Nanobody substitutions against a halocyanin domain protein

The binder covered a surface made mostly of loops, bordered by a strand and a short helix, where small hydrophobic side chains lay among charged ones. The target was a halocyanin domain-containing protein from Halorubraceae, possibly just one domain of it.

Target sequence: MTASGLLRRRRFARYAGTALTISLTGCTGGEDESLPESDDTASTAEGLVDRTGQDRVTVEVGAGADGVQFAPAEIRISVGTTVIWEWTGRGGGHNVVEAEGTFVSHEDRGTTDEAGYTFEHMFDETGSYEYVCQPHAKQGMSGSVDVIA

Starting nanobody: QVQLVESGGGLVQAGGSLRLSCAASRRSLFLLTMAWFRQAPGKEREFVAKISGLDDSTTYGDSVKGRFTISRDNAEYLVYLQMDSLKPEDTAVYYCAAGSIFIREFRPEDAKYWGQGTQVTVSS

Predicted structure:
């Protein structure tokens, strides 16, 4: 995967929320001494949120400062869990399209920007499911569901 | 089971045009990266055209670039292959294929779904 798959994005936007930075912060007055531990910027690699054992799990559509994120973007769930994508109304029109069409929010390739709109899918098979918001995929609006027994 | 169905093939004189259509048994498959391949007798399956499920960008095989156009019709849930300026060497069975929205270079092994094919014959 070369052209649209720059080395840093050899997988589609798996590094949303990439390591920049963070930063760091400045909450304490702007002086930032780097810690010896290796913090840090691998926070994008630790974005997986464990929701196993829950019957229903909510993912926001239109999260983040710019409204073009899923939150949480990467989740782990148990087989049998229903995931509910709920639109915040921010960031413009969004949809949810799984890489192989296993679930799609809008079969007509449409979007919605309506706050409170929901789309649900119950996961009855184990596996890894990657999805995107099509209009914002190049901005890194993507997510994944890891389904375990 | 067959999940993609091609139509529109037939016999046409050189220089003529045909439009092929690909319908999916489920509308969610229409959202995928879709491609046309063709296979002439005694030859391997050849890439013809692709339309990305991600951003609708298109790519064409060198032998058809400038003559063929792939497109997606959201209202009819169809993918088309418009074939203009047909030549006898375009004679083949044409197959619709679908795979991940992330596909960039669509090779036959990347297809998750195939149609059964439609014959196109271009007479000299």
């Amino acid at each position: 995967m070369t052209a649209s798959g720059l080395l840093r994005r050899r997988r589609f936007a798996r590094y949303a929320g990439t390591a920049l930075t963070i930063s760091l912060t400045g909450c304490t007055g702007g002086e930032d001494e780097s810690l010896p531990e290796s913090d840090d910027t691998a926070s994008t690699a630790e974005g997986l949120v464990d929701r196993t054992g829950q019957d229903r799990v909510t993912v926001e559509v239109g999260a983040g400062a710019d409204g073009v994120q899923f939150a949480p973007a990467e989740i782990r769930i148990s087989v049998g869990t229903t995931v509910i994508w709920e639109w915040t109304g921010r960031g413009g029109g969004h949809n949810v399209v799984e890489a192989e069409g296993t679930f799609v929010s809008h079969e007509d390739r449409g979007t919605t920007d309506e706050a409170g709109y929901t789309f649900e899918h119950m996961f009855d098979e184990t596996g890894s499911y990657e999805y995107v918001c099509q209009p914002h995929a190049k901005q890194g609006m993507s997510g994944s569901v890891d389904v375990i027994a | 089971q067959v999940q993609l169905v091609e139509s529109g093939g037939g016999l046409v004189q050189a220089g003529g045009s045909l439009r092929l259509s690909c319908a999916a048994s489920r509308r969610s498959l229409f959202l995928l990266t879709m491609a046309w391949f063709r296979q002439a007798p005694g030859k391997e399956r050849e890439f013809v055209a692709k339309i990305s499920g991600l951003d609708d960008s298109t790519t064409y095989g060198d032998s058809v670039k400038g003559r063929f156009t792939i497109s997606r019709d959201n209202a009819e849930y169809l993918v088309y292959l418009q074939m203009d300026s047909l030549k006898p060497e375009d004679t083949a069975v044409y197959y619709c294929a679908a795979g991940s929205i992330f596909i960039r270079e669509f090779r036959p092994e990347d297809a998750k779904y195939w149609g059964q094919g439609t014959q196109v014959t271009v007479s000299s």

Numbering runs sequentially along each chain, without an antibody scheme. All structures were computed, and every verdict reflects a predicted interface rather than a measured affinity.

In the starting design, the binder's CDR1 lay along target E100, G101, V104, E107 and R109. Its CDR2 reached target R109, Q134, A137 and K138, while its CDR3 met target A99, E100, E130 and V132. Each candidate was made from, and compared with, the baseline, the best design up to that point.

The first candidate combined L32→M in CDR1 with G53→L and L54→R in CDR2, and was predicted to bind far worse. Binder L32 had rested against target E100, L54 against target A137, and the G53 backbone had hydrogen-bonded to target R109 and Q134. No reliable pose emerged. Replacing glycine may have crowded those bonds, but no substitution could be blamed alone.

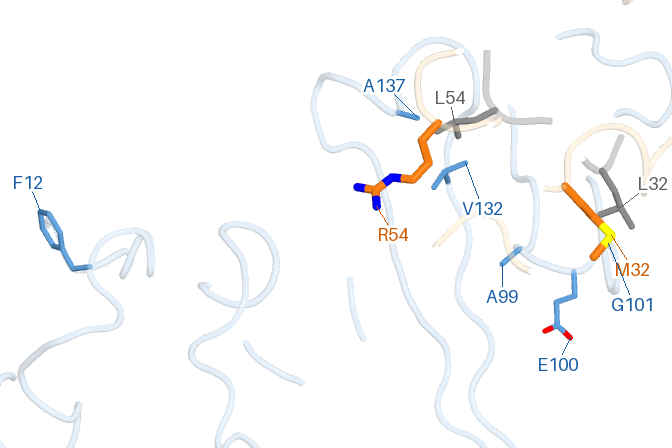
L32→M and L54→R near target E100 and A137, with old side chains in gray, new ones in orange and target residues in blue. Each close-up shows one of several predicted models, with close polar atoms joined by dashes; the description keeps to bonds found in a majority of the models.

With F30→D and L31→D in CDR1, predicted binding was far worse. Both original side chains had packed against target R109, and L31 also against target V104. Now binder D30 sat near the like-charged target D108, and D31 touched target V97 instead. Charge repulsion and lost hydrophobic contact probably both counted.

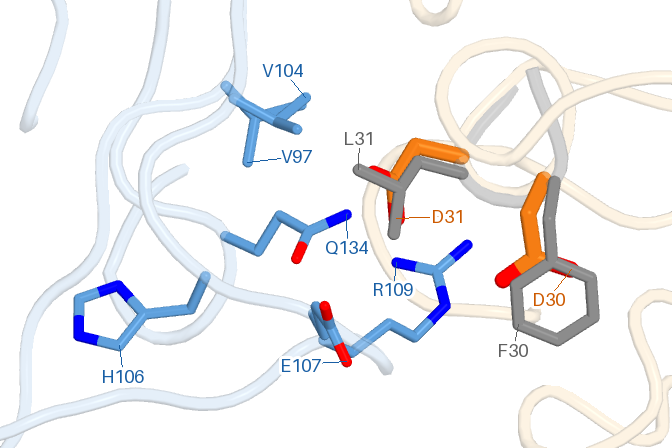
F30→D and L31→D with target V97, V104, E107 and R109.

S52→R in CDR2, paired with I101→A in CDR3, was predicted to bind far worse. Binder S52 had only grazed target R109, and the arginine found no stable partner. Binder A101 kept the backbone hydrogen bond and packing with target A99. Elsewhere, hydrogen bonds from binder S28 to target G101 and binder L31 to target R109 vanished, suggesting that the disturbance had spread to CDR1.

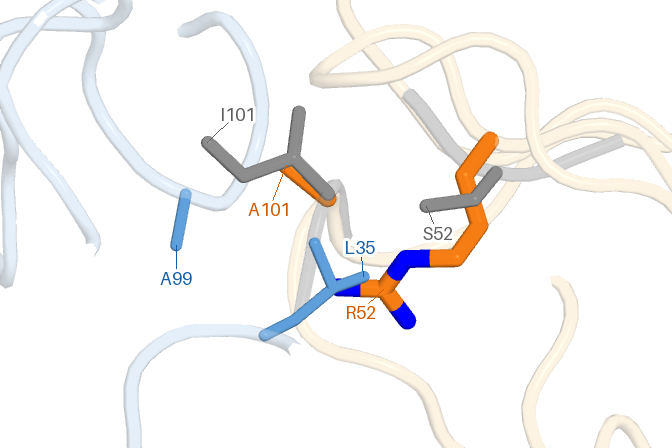
S52→R and I101→A, the old binder overlaid on the new pose, with target L35 and A99.

A candidate carrying L31→V and, in CDR3, S100→F was predicted to bind far worse. Binder L31 had contacted target V104 and R109, while S100 had just brushed target A99. The variant could not be placed with confidence, so contacts offered no explanation.

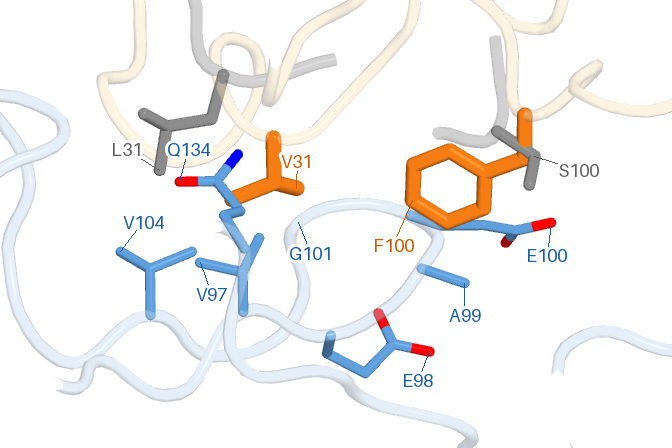
L31→V and S100→F, overlaid on the earlier pose, with target A99, E100 and V104.

For F30→W, L54→W and D55→N, the prediction was far worse binding. The tryptophans kept their predecessors' partners, target R109 and A137 respectively. Neutral N55 lost the binder's salt bridge to target K138, and binder G53 lost its bond to target R109. The larger rings may have unsettled CDR2, though their effect was inseparable from the lost charge.

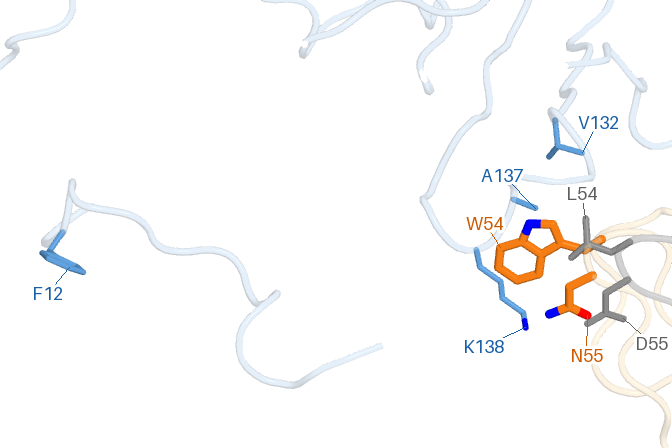
L54→W and D55→N near target A137 and K138.

Together, S100→M and R104→I in CDR3 were predicted to bind worse. Binder M100 leaned on target A99 and E100, more contact than serine had made. Binder R104 had only skimmed the target's N-terminus, and isoleucine made no lasting contact. These changes did not clearly explain the decline.

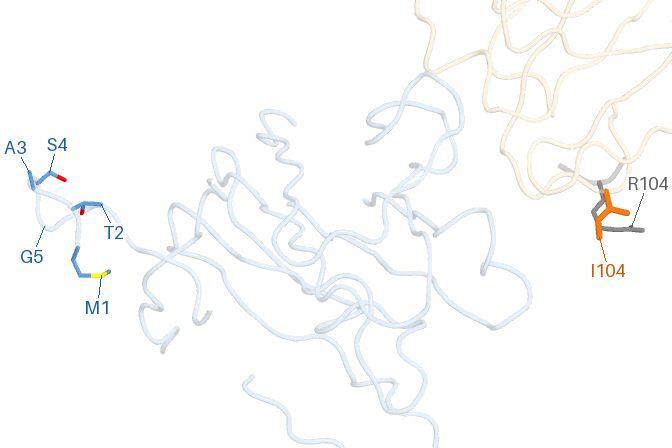
R104→I beside target T2, A3 and S4.

Combining D55→P, S100→M and F102→S gave a candidate predicted to bind far worse. Binder M100 touched target A99, but proline forfeited the salt bridge to target K138, and serine gave up the phenylalanine's packing on target A99, E130 and V132. The pose shifted, and binder G53 lost its bond to target Q134. Removing an aromatic anchor was a plausible, unisolated cause.

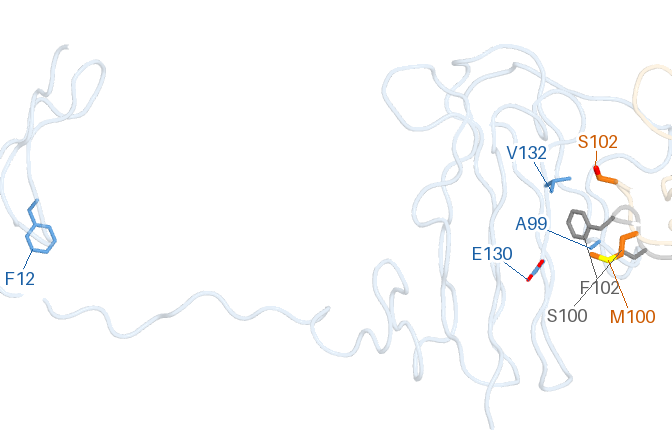
S100→M and F102→S with target A99, E130 and V132.

S28→T with L32→I, both in CDR1, was predicted to bind better. Binder T28 kept serine's hydrogen bond to the target G101 backbone and extended its packing from target V104 to G101 and E107. Binder I32 still lay against target E100, while the L31 backbone now bonded to target Q134. Threonine's added methyl group may have improved the fit, though neither change was tried alone. Both entered the baseline.

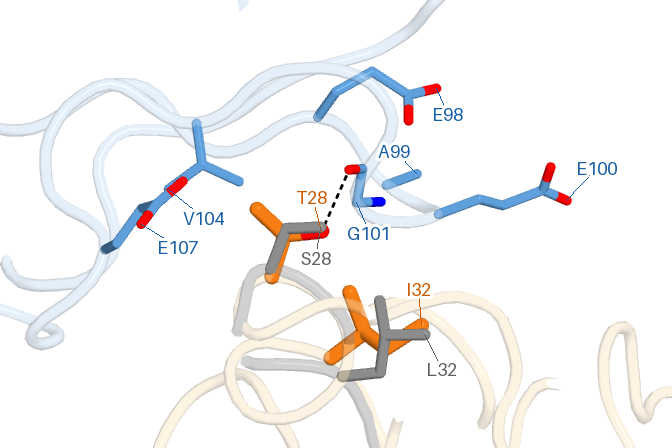
S28→T and L32→I with target E100, G101, V104 and E107.

S100→N alone was predicted to bind about the same as this baseline. Like serine, asparagine only brushed target A99 and E100, its amide forming no hydrogen bond there. It was not kept.

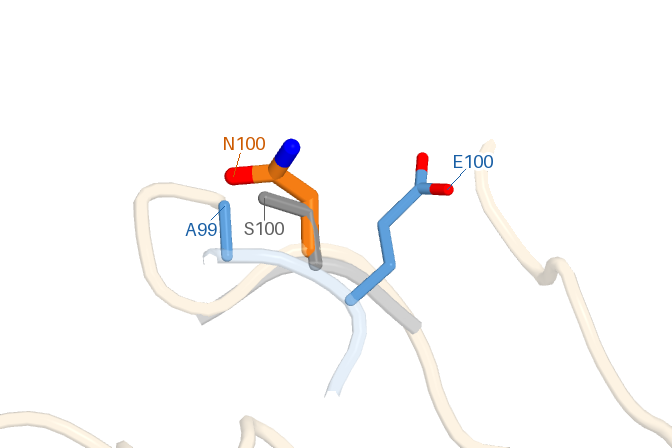
S100→N beside target A99 and E100.

The single substitution L31→G was predicted to bind better. Leucine had packed against target V104, E107 and R109, with a backbone bond to target Q134. Glycine gave up that packing and bonded through its backbone to target R109. Meanwhile, binder R27 regained contact with target E107, and framework Y77 met target E107 and D108. Removing the side chain probably let its neighbours settle closer. G31 joined the baseline.

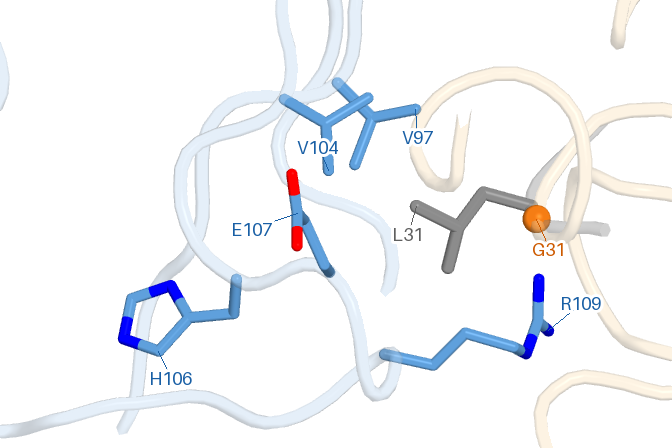
L31→G with target V104, E107 and R109.

When I32→L, M34→I and S100→N came together, the candidate was predicted to bind better. The restored binder L32 still touched target E100, and position 34 had no steady target contact before or after. This time binder N100 packed against target A99 and E100 and hydrogen-bonded to the glutamate. Framework N74 gained a bond to target R109, while the salt bridge from binder D55 to target K138 disappeared, evidently dispensable here. Since asparagine alone had changed little earlier, its value may have depended on context. All three were carried forward.

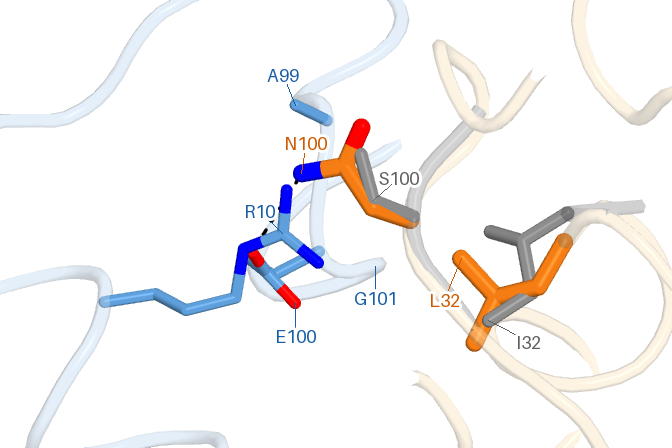
I32→L and S100→N, the old binder overlaid on the new pose, with target A99, E100 and G101.

After G31→Y, the nanobody was predicted to bind far worse. Glycine had offered just its backbone bond to target R109, whereas tyrosine touched target V97, V104, H106, E107, R109 and Q134 and bonded to the backbone of H106 and R109. However, the pose moved and binder Y77 left target E107. The ring apparently made its contacts at the expense of the overall fit.

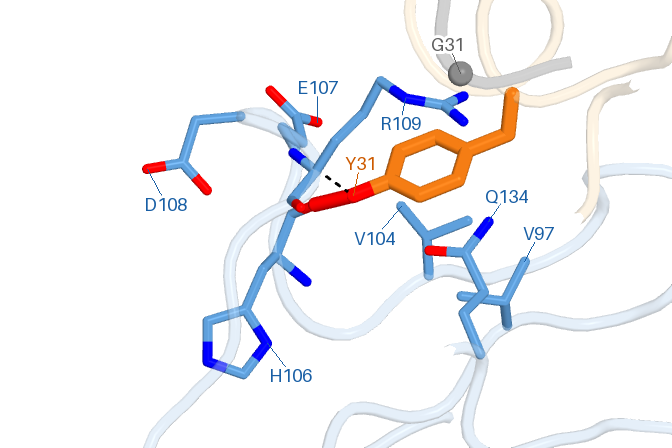
G31→Y among target V97, V104, H106, E107, R109 and Q134.

D56→Y in CDR2 was predicted to bind worse. Aspartate had formed a salt bridge with target R109, whereas tyrosine lay against that arginine and hydrogen-bonded to target Q134. Binder F30, R72 and N74 also lost their interactions with target R109, suggesting that the negative charge had helped hold it among them.

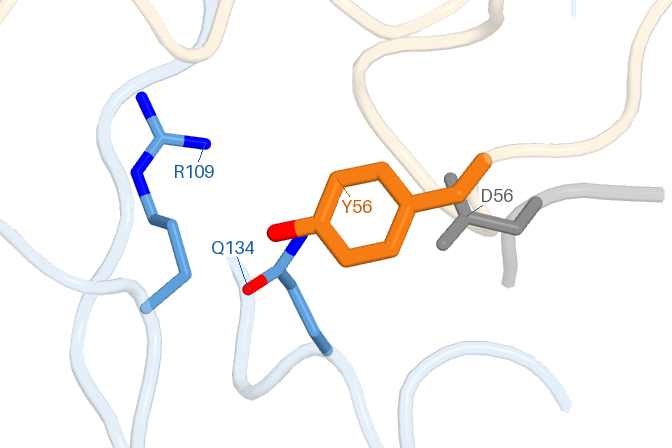
D56→Y with target R109 and Q134.

Far worse binding was predicted for R27→H with L32→R. Binder R27 had rested on target E107, and L32 on target E100. An arginine beside a glutamate might seem favourable, but no dependable pose was found, leaving the cause unresolved.

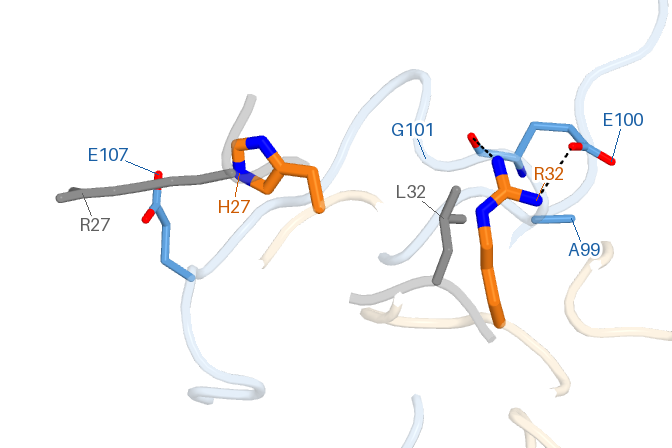
R27→H and L32→R near target E100 and E107.

The combination of F30→W, L32→R and N100→D was predicted to bind far worse. Binder F30 had packed against target R109, and L32 and N100 against target E100. With no trustworthy pose, one could only infer that aspartate might repel the glutamate to which asparagine had bonded, or that the larger side chains fitted poorly.

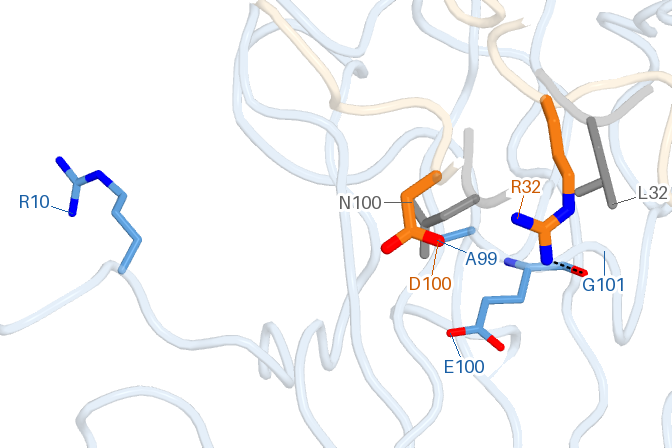
L32→R and N100→D near target A99, E100 and G101.

The best design overall carried S28→T, L31→G, M34→I and S100→N. It had a confidently modelled interface and was predicted to bind far better than the start.

Final nanobody: QVQLVESGGGLVQAGGSLRLSCAASRRTLFGLTIAWFRQAPGKEREFVAKISGLDDSTTYGDSVKGRFTISRDNAEYLVYLQMDSLKPEDTAVYYCAAGNIFIREFRPEDAKYWGQGTQVTVSS

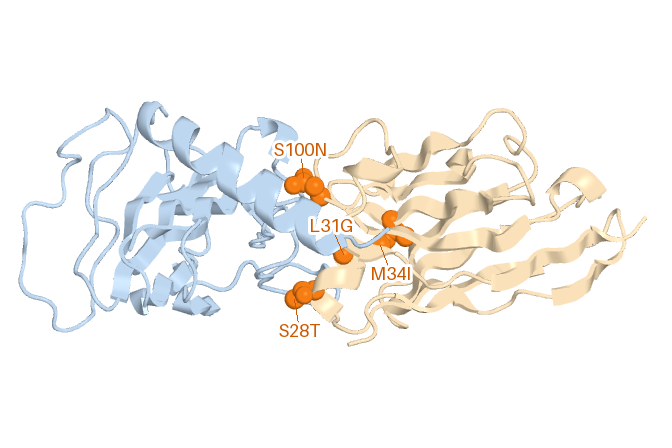
The final complex, target in pale blue and binder in pale orange, with side chains that differ from the start as orange spheres.

The predictions favoured a binder that surrounded target R109, with an acidic side chain at 56, phenylalanine at 30, framework N74 and the backbones of glycines 31 and 53. Binder T28 supplied a small hydroxyl side chain for the target G101 backbone, while R27 and Y77 covered target E107. Around target E100, the preferred arrangement was a branched aliphatic residue at binder 32, a neutral amide at 100 and a salt bridge from K112. Binder I101 and F102 provided hydrophobic cover for target A99, with F102 also reaching target V132.

The clearest things to avoid, each tested singly, were bulk at binder 31 and trading the charge at 56 for an aromatic ring. Evidence from combined substitutions also argued, less firmly, against acids at binder 30, 31 and 100, arginine at 32, tryptophan at 30 and serine at 102. On this surface, the predictions favoured a close fit of the whole loop over extra contacts from one large side chain.